Mutating an antibody against an addiction module antidote protein

The antibody Fv covered a largely helical surface on the addiction module antidote protein from Pseudomonadota, where hydrophobic side chains lay among acidic residues and glycine-containing loops. All structures and outcomes here were computed, and none was confirmed by experiment.

Target sequence: MSEQHSPFDSAGLDSLDAIADCLADAFEDGDGAVVGAALKAVSQAPGLGALAAAVGVPREQLGAALASGEFDLDLTLEIMKVVDLHMSGGRSGD

Starting antibody: VH: EVQLVESGGGVVQPGRSLRLSCAASGFTFSSYLMHWVRQAPGKGLEWVAVILSDGSRSYYADSVKGRFTISRDNSKSTLYLQMNNLRAEDTAVYYCARLPEFNLGPYLGGYDYDSYWGQGTLVTVSS VL: QSVLTQPPSVSAAPGQKVTISCSGSSSSMRGIWVSWYQQLPGTAPKLLIYDAKKRASGIPDRFSGSKSGTSATLGITGLQTGDEADYYCGTLDTSLKAYVFGGGTKLTVL

Co-folded model of the target and the binder:
């Protein structure tokens, strides 16, 4: 049986909470390849606009940065702040 | 054979300035965040500053904000630390370092866990 | 006062196991960037562990790392006299927008 090699389903990432959960789970795994896959899935997510609003950048700019990996530490810090706020307010405890 | 070689340390009086340099070789300097880390005699490590790979932004420890400026010249593979208004508590060995990556971007296009430190350059601030 | 809290010292006999804790906060421990460094007397620090649990190149498997919640742990088994050193945790603190080190732990092998 061939595997569908897509560890994250972008279609299910349709809200800020779903995106934050996805990222938090990737960080808890502790594998950089898993983090990269999660970021890629977020770049194509229906909820990308919600993340863009939360981090204070235009949606197209955020999507391009996440797809290419070319963004500064400021964007990293804002994304991590979103994840941290989500985790303090209602983290899934897996 | 990665090398990081710091220079510019010495003895200076309080209130004076000093500029440190770090020559890098053996890796693609322009692809990595670069750091200064210091260690006062008999004390622990204190992170000082980081600069983004393209030099566009820098972050500082509170203890040095407004007095120290990190910079880089990617065409010369060189990292700098301009230290102004030096104080006795700035006395330390200053290390040029490439630390394990902590930006999210590299996980999308490449990931390198290697860490390299120079041997350090001593700065003594003494009247 | 360090953002990352480590015990000032730990000790054990050769062959035994120790753990060294690194207590942080949500802003210092949310990401995967926790690293552990060994500093032998008179030398620059050396990376042991990156991304909380991955061993750096050339580091023996008796060194291990883990992270849970806002705390990270370095484990050392089969202690040798050559392991006597200072050990530091380090990571990005996203609230401070700064890299931070723990205060360091002196390991004595008795």
């Amino acid at each position: 049986m061939s595997e569908q090699h897509s560890p994250f389903d972008s279609a299910g990432l349709d809200s800020l909470d779903a995106i934050a959960d996805c990222l938090a789970d990737a960080f808890e795994d502790g594998d950089g390849a898993v983090v990269g896959a999660a970021l890629k899935a977020v770049s194509q997510a229906p909820g990308l606009g919600a993340l863009a609003a939360a981090v204070g950048v235009p949606r197209e700019q955020l999507g391009a940065a996440l797809a290419s990996g070319e963004f500064d530490l400021d964007l990293t810090l804002e994304i991590m702040k979103v994840v941290d706020l989500h985790m303090s307010g209602g983290r899934s405890g897996d | 054979e990665v090398q990081l070689v710091e220079s510019g340390g010495g003895v200076v009086q309080p209130g004076r300035s000093l500029r440190l340099s770090c020559a890098a070789s053996g890796f693609t300097f322009s692809s990595y965040l670069m750091h200064w880390v210091r260690q006062a005699p008999g004390k622990g490590l204190e992170w000082v500053a980081v600069i983004l790979s393209d030099g566009s932004r820098s972050y500082y420890a509170d203890s040095v904000k407004g007095r120290f400026t990190i910079s880089r010249d990617n065409s010369k593979s060189t990292l700098y630390l301009q230290m102004n208004n030096l104080r006795a508590e700035d006395t330390a060995v200053y290390y040029c370092a490439r630390l394990p990556e902590f930006n999210l971007g590299p996980y999308l296009g490449g990931y390198d866990y290697d860490s390299y430190w120079g041997q350090g350059t001593l700065v003594t601030v003494s009247s | 006062q360090s953002v990352l809290t480590q015990p000032p010292s730990v000790s054990a006999a050769p062959g035994q196991k120790v753990t060294i804790s690194c207590s942080g906060s949500s802003s210092s421990m949310r990401g995967i960037w926790v690293s552990w460094y060994q500093q032998l007397p008179g030398t620059a620090p050396k990376l042991l562990i990156y991304d909380a649990k991955k061993r750096a190149s050339g580091i023996p498997d008796r060194f291990s790392g883990s992270k849970s919640g806002t705390s990270a742990t370095l484990g050392i088994t089969g202690l040798q006299t050559g392991d006597e050193a200072d050990y530091y945790c380090g990571t990005l603190d996203t609230s401070l927008k700064a890299y931070v080190f723990g205060g360091g732990t002196k390991l004595t092998v008795l």

Residues are numbered sequentially along each chain, and those without a heavy-chain or light-chain label belong to the target. Each step was compared with the parent sequence, meaning the best design up to that point.

The first step, heavy-chain L104→N / light-chain I32→L, made the modelled interface deteriorate sharply. In the parent sequence, the CDR-H3 leucine had rested against F27, L39, F71, T76 and I79, and the CDR-L1 isoleucine against F27, G30 and V35. The variant could not be placed reliably on the target. A polar amide probably suited these mostly hydrophobic surroundings poorly, although the light-chain mutation may have contributed.

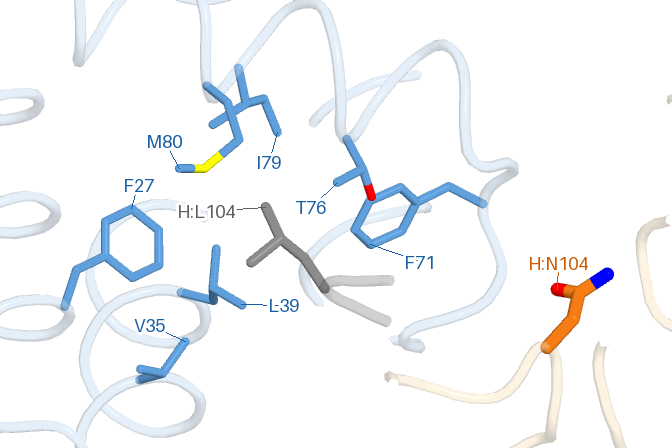
Heavy-chain L104→N is overlaid on the parent pose near F27, L39, F71 and I79, with the old side chain gray, the new one orange and target residues blue. These views use one predicted model apiece and draw its polar contacts as dashes; the text counts only contacts that most of the models share.

With heavy-chain F102→D / light-chain K53→R, the modelled interface deteriorated. The CDR-H3 phenylalanine had leaned on L73, which aspartate hardly reached. In CDR-L2, arginine kept the lysine's hydrogen bond to the D29 backbone and added a salt bridge to its side chain. The new charge pair apparently could not make up for the lost hydrophobic contact.

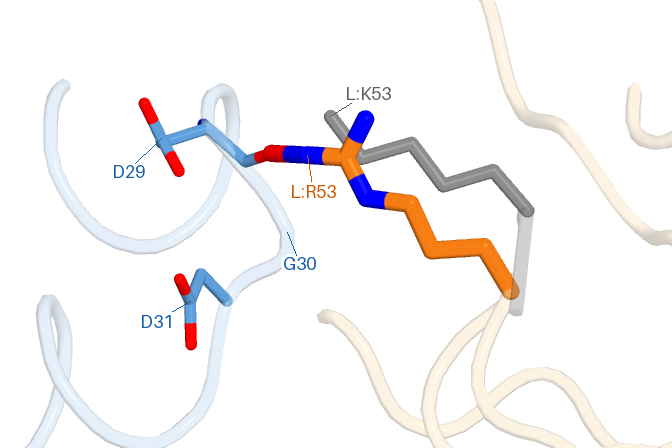
Light-chain K53→R is shown beside D29, G30 and D31.

Heavy-chain Y59→N / G105→I caused a large deterioration. The CDR-H2 tyrosine had covered L73 and L77 and hydrogen-bonded to D74, while the CDR-H3 glycine had grazed G69 and F71. No dependable pose emerged. Removing the ring, crowding the loop with a branched side chain, or both could have been responsible.

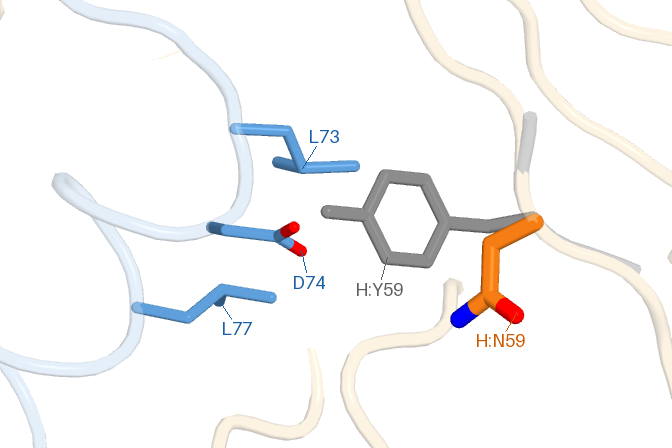
Heavy-chain Y59→N is shown with L73, D74 and L77.

After heavy-chain R57→N / light-chain R30→K, the modelled interface was essentially unchanged. In CDR-H2, a hydrogen bond to D74 replaced the salt bridge. In CDR-L1, lysine still lay along M80, V83 and M87, losing the salt bridge to D84 but also a close approach to the like-charged R91. Light-chain G69 gained a backbone hydrogen bond to E28. Gains and losses may have cancelled, and the parent sequence stayed.

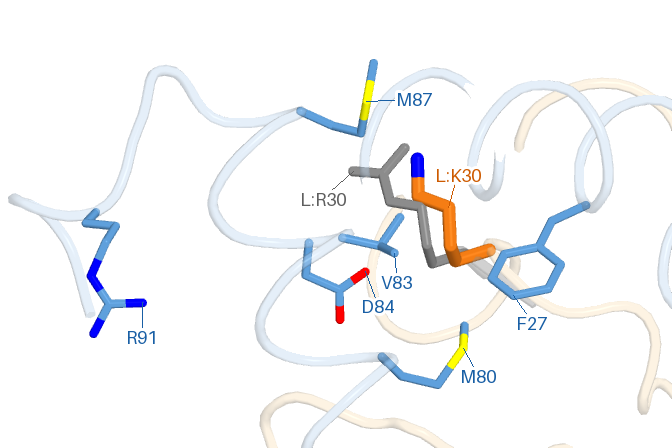
Light-chain R30→K is shown among M80, V83, D84, M87 and R91.

Next came heavy-chain L104→F / G105→S, and the modelled interface improved. Phenylalanine kept the leucine's contacts with F27, L39 and F71, though not those with T76 and I79. Where glycine had only skimmed the target, serine made a backbone-to-backbone hydrogen bond with G69 and a further bond to E70. Nearby, T76 lost its hydrogen bond with heavy-chain N103 and gained one with the backbone of heavy-chain F102. An aromatic ring among aromatic neighbours and a small polar group beside an acidic loop both made chemical sense, but their effects were not separated. Both mutations entered the parent sequence.

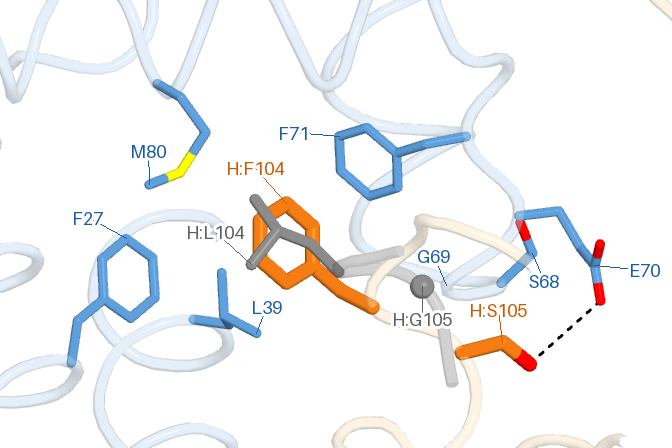
Heavy-chain L104→F / G105→S is shown with F27, L39, G69, E70 and F71.

The modelled interface deteriorated under heavy-chain N103→G / S105→G. The asparagine's contact with F71 faded, and the restored glycine kept the backbone bond to G69 but lost the bond to E70. Heavy-chain F104 picked up contacts with T76, I79 and M80, which did not compensate. Two glycines may also have left CDR-H3 too flexible.

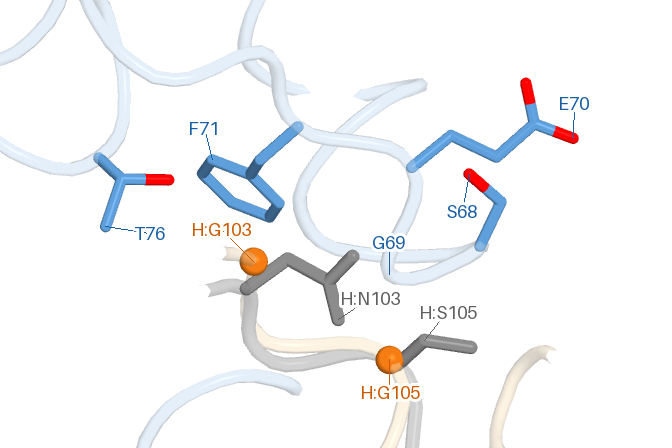
Heavy-chain N103→G / S105→G is shown near G69, E70, F71 and T76.

Heavy-chain Y59→F / light-chain L92→V also led to deterioration. Phenylalanine still covered L73 and L77 but had no hydroxyl to offer D74. The shorter valine in CDR-L3 lost L73 and scarcely met L77. Backbone hydrogen bonds from CDR-H3 to T76 and G69 disappeared too, so even conservative mutations had effects beyond their own positions.

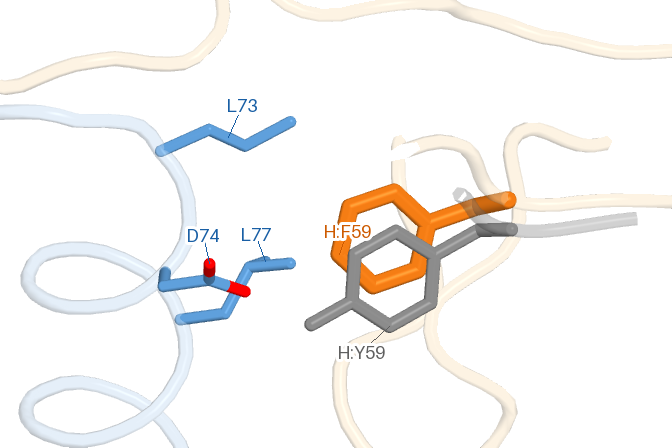
Heavy-chain Y59→F is shown beside L73, D74 and L77.

When heavy-chain N103→D / light-chain K53→F was tried, the modelled interface deteriorated. The contacts did little to explain it: aspartate met F71 as asparagine had, and the light-chain position was marginal before and after. Adding a negative charge and removing a positive one may have been unfavorable near so acidic a surface.

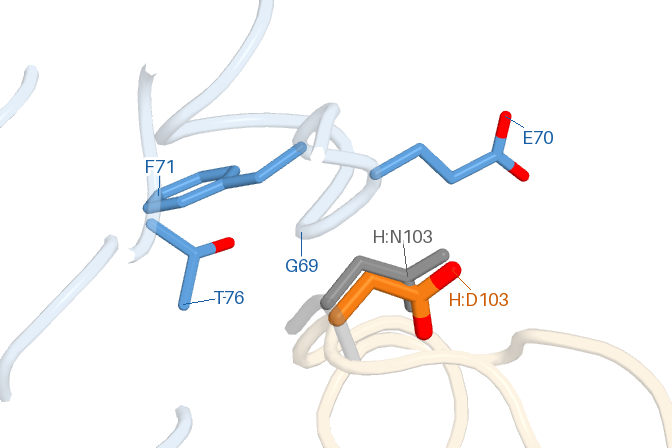
Heavy-chain N103→D is shown with G69, E70, F71 and T76.

A steep deterioration followed heavy-chain F104→I / light-chain I32→V. The new isoleucine sat against G32 and V35, away from the ring's partners F27, L39 and F71, and heavy-chain L108 lost L39 as well. The light-chain valine kept F27 but exchanged V35 for G30. Since leucine and phenylalanine had both reached the hydrophobic cluster, side-chain shape probably mattered, with branching next to the backbone a possible obstacle.

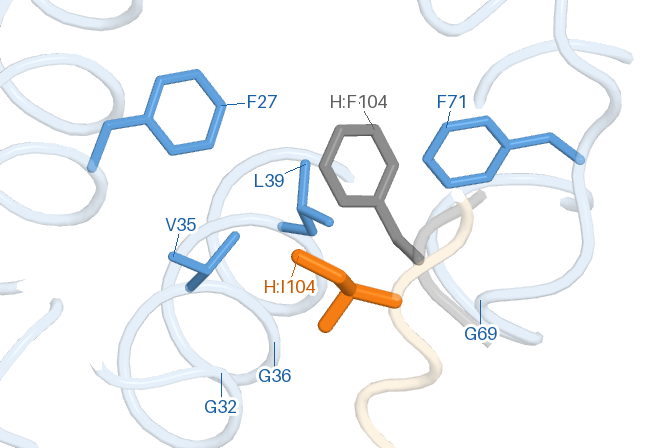
Heavy-chain F104→I is shown among F27, G32, V35, L39 and F71.

Heavy-chain F102→W / N103→L made the modelled interface deteriorate. Tryptophan stayed on L73, but the backbone hydrogen bond to T76 was gone. Leucine met L73 where asparagine had met F71, and heavy-chain L52 lost its own contact with L73. The new side chains seemed to compete for a residue that was already well covered.

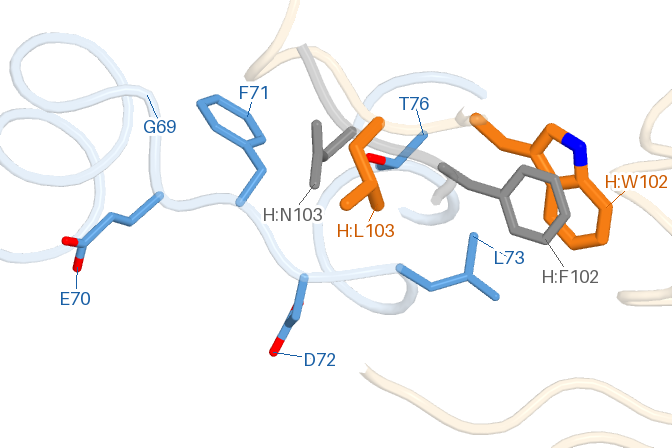
Heavy-chain F102→W / N103→L is shown near F71, D72, L73 and T76.

The step to heavy-chain Y59→F / L108→Y brought deterioration as well. Once more the hydrogen bond to D74 went with the hydroxyl. In CDR-H3, the leucine had nestled against L39 and L66, whereas tyrosine lay along K40, S68 and G69 and bonded to the L66 backbone. Either the missing D74 bond or the loss of hydrophobic packing could have accounted for the result.

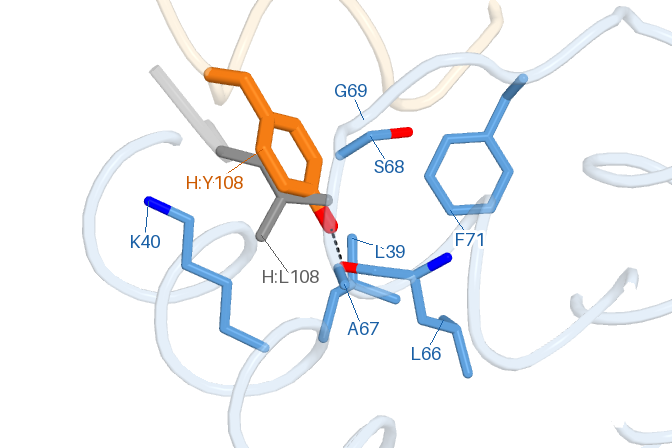
Heavy-chain L108→Y is shown with L39, K40, L66, S68 and G69.

With heavy-chain F102→K / Y113→R, the modelled interface deteriorated severely. The phenylalanine had covered L73, and the tyrosine, also in CDR-H3, had only brushed E70. The variant's placement was too uncertain to read contacts from. Exchanging two rings for positive charges did not help despite the target's acidity, perhaps because L73 needed a nonpolar partner.

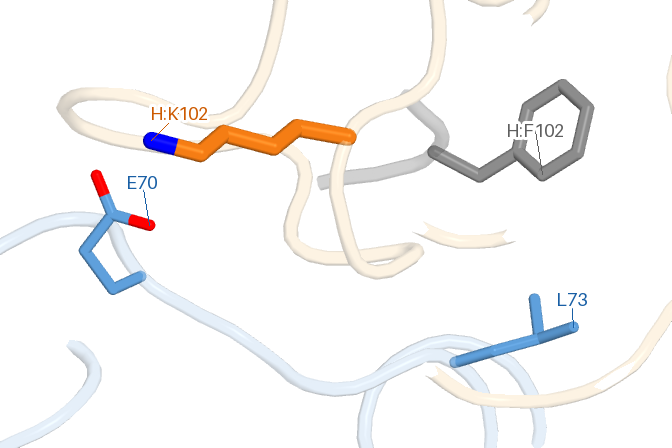
Heavy-chain F102→K is overlaid on the parent pose beside E70 and L73.

Heavy-chain R57→Y / light-chain W33→K produced another large deterioration. The arginine had paired with D74, and the CDR-L1 tryptophan had lain over T76 and M80. Again no trustworthy pose was found. Because an earlier step had replaced that arginine without net harm, losing the tryptophan was the likelier cause, though a bulky tyrosine might also have fitted badly.

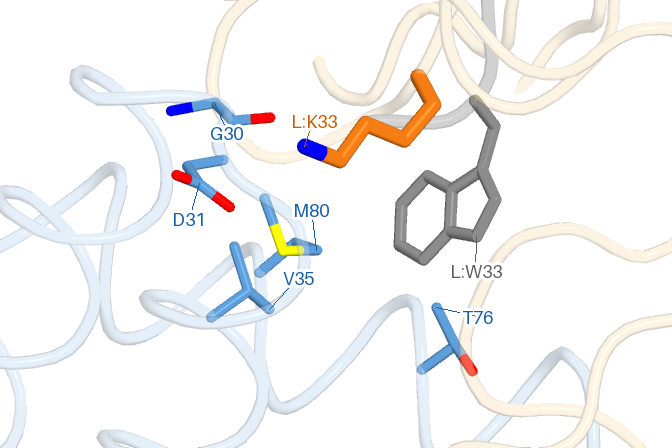
Light-chain W33→K is overlaid on the parent pose near V35, T76 and M80.

With heavy-chain R57→S / light-chain T94→V, the modelled interface improved. Serine replaced the salt bridge to D74 with a hydrogen bond. In CDR-L3, valine gave up the threonine's contact with L77 and its hydrogen bond to D84, resting against M80 and D84. Elsewhere, heavy-chain L33 reached L73, light-chain K53 reached G30, and light-chain K67 bonded to the F27 backbone. The benefit may have come from this wider settling, and it could not be assigned to either mutation alone. Both were carried into the parent sequence.

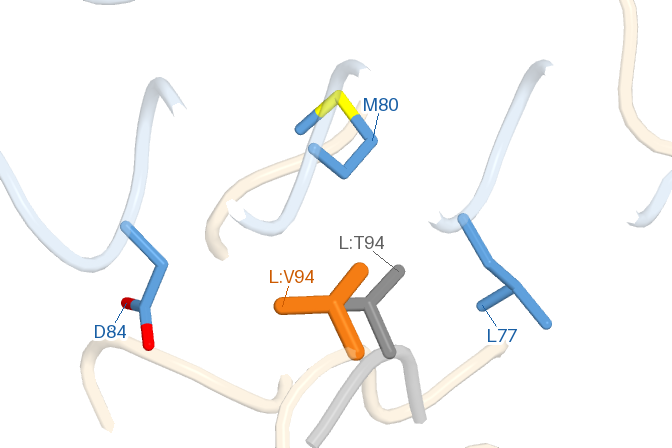
Light-chain T94→V is shown with L77, M80 and D84.

Light-chain I32→W / K53→H caused the modelled interface to deteriorate. Tryptophan touched F27 and V35 just as isoleucine had, finding no new partner for its bulk. Histidine lost the lysine's hydrogen bond to the D29 backbone, and light-chain K67 lost its bonds to the backbones of F27 and E28. This edge of the interface appeared to have loosened.

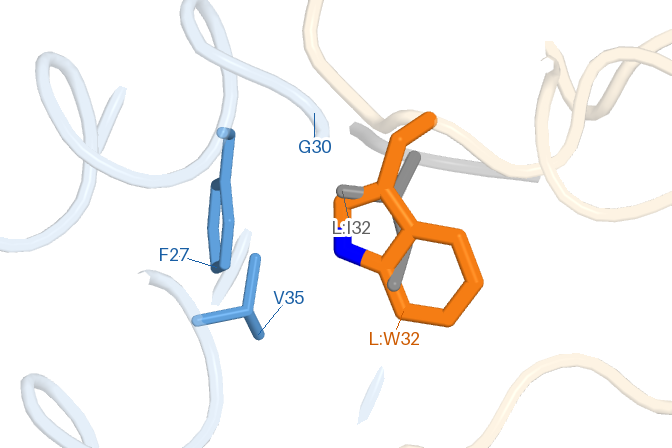
Light-chain I32→W is shown beside F27, G30 and V35.

After heavy-chain F102→W / S105→H, the modelled interface deteriorated greatly. Tryptophan again kept L73 without the backbone bond to T76. Histidine touched E70 but made neither of the serine's hydrogen bonds, and heavy-chain F104 also lost its backbone bond with G69. The larger side chains plausibly kept CDR-H3 from lying close to the target loop.

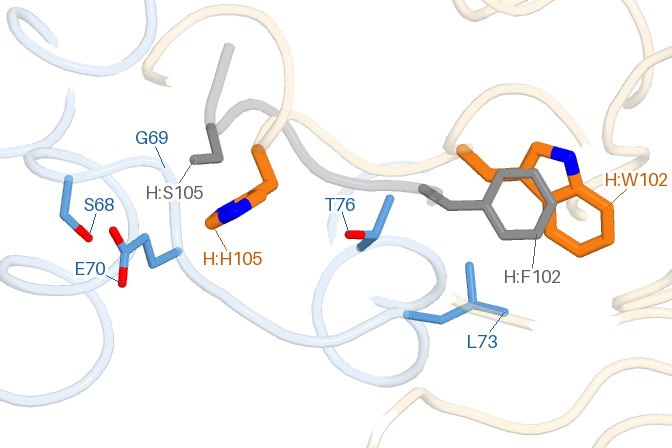
Heavy-chain F102→W / S105→H is shown with G69, E70, L73 and T76.

The best design overall combined heavy-chain R57→S / L104→F / G105→S with light-chain T94→V. Its modelled interface was confidently predicted and greatly improved over that of the starting antibody.

Final antibody: VH: EVQLVESGGGVVQPGRSLRLSCAASGFTFSSYLMHWVRQAPGKGLEWVAVILSDGSSSYYADSVKGRFTISRDNSKSTLYLQMNNLRAEDTAVYYCARLPEFNFSPYLGGYDYDSYWGQGTLVTVSS VL: QSVLTQPPSVSAAPGQKVTISCSGSSSSMRGIWVSWYQQLPGTAPKLLIYDAKKRASGIPDRFSGSKSGTSATLGITGLQTGDEADYYCGTLDVSLKAYVFGGGTKLTVL

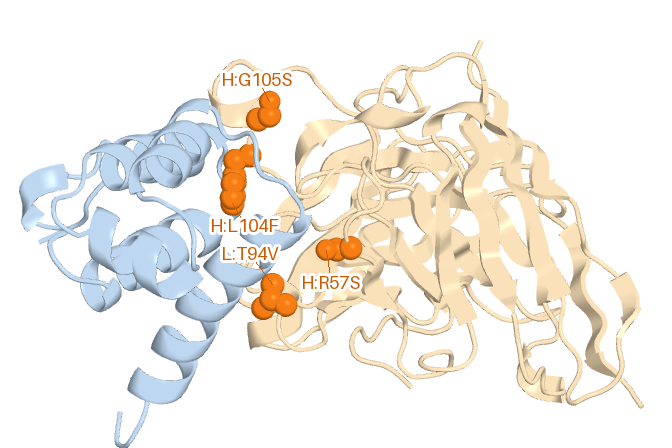
The whole final complex is shown with the target pale blue, the antibody pale orange and the side chains that differ from the start as orange spheres.

The predictions favored hydrophobic side chains of the right shape, bordered by small hydrogen-bonding ones, although paired mutations left each preference an inference. At the centre, they favored phenylalanine at heavy-chain 104 against F27, L39 and F71, with serine at heavy-chain 105 bonding to G69 and E70. Heavy-chain N103 and L108 were best left in place beside them.

Around L73, D74 and L77, they favored heavy-chain F102, both the ring and the hydroxyl of heavy-chain Y59, and a small polar residue at heavy-chain 57, where a salt bridge was dispensable. They also favored light-chain W33 and V94 over M80, light-chain I32 against F27 and V35, and light-chain K53 beside the D29 loop.

The mutations to avoid, by these predictions, were polar or beta-branched residues at heavy-chain 104, bulk at heavy-chain 105, a larger ring at heavy-chain 102, and charges in place of the aromatic side chains covering L73 and M80.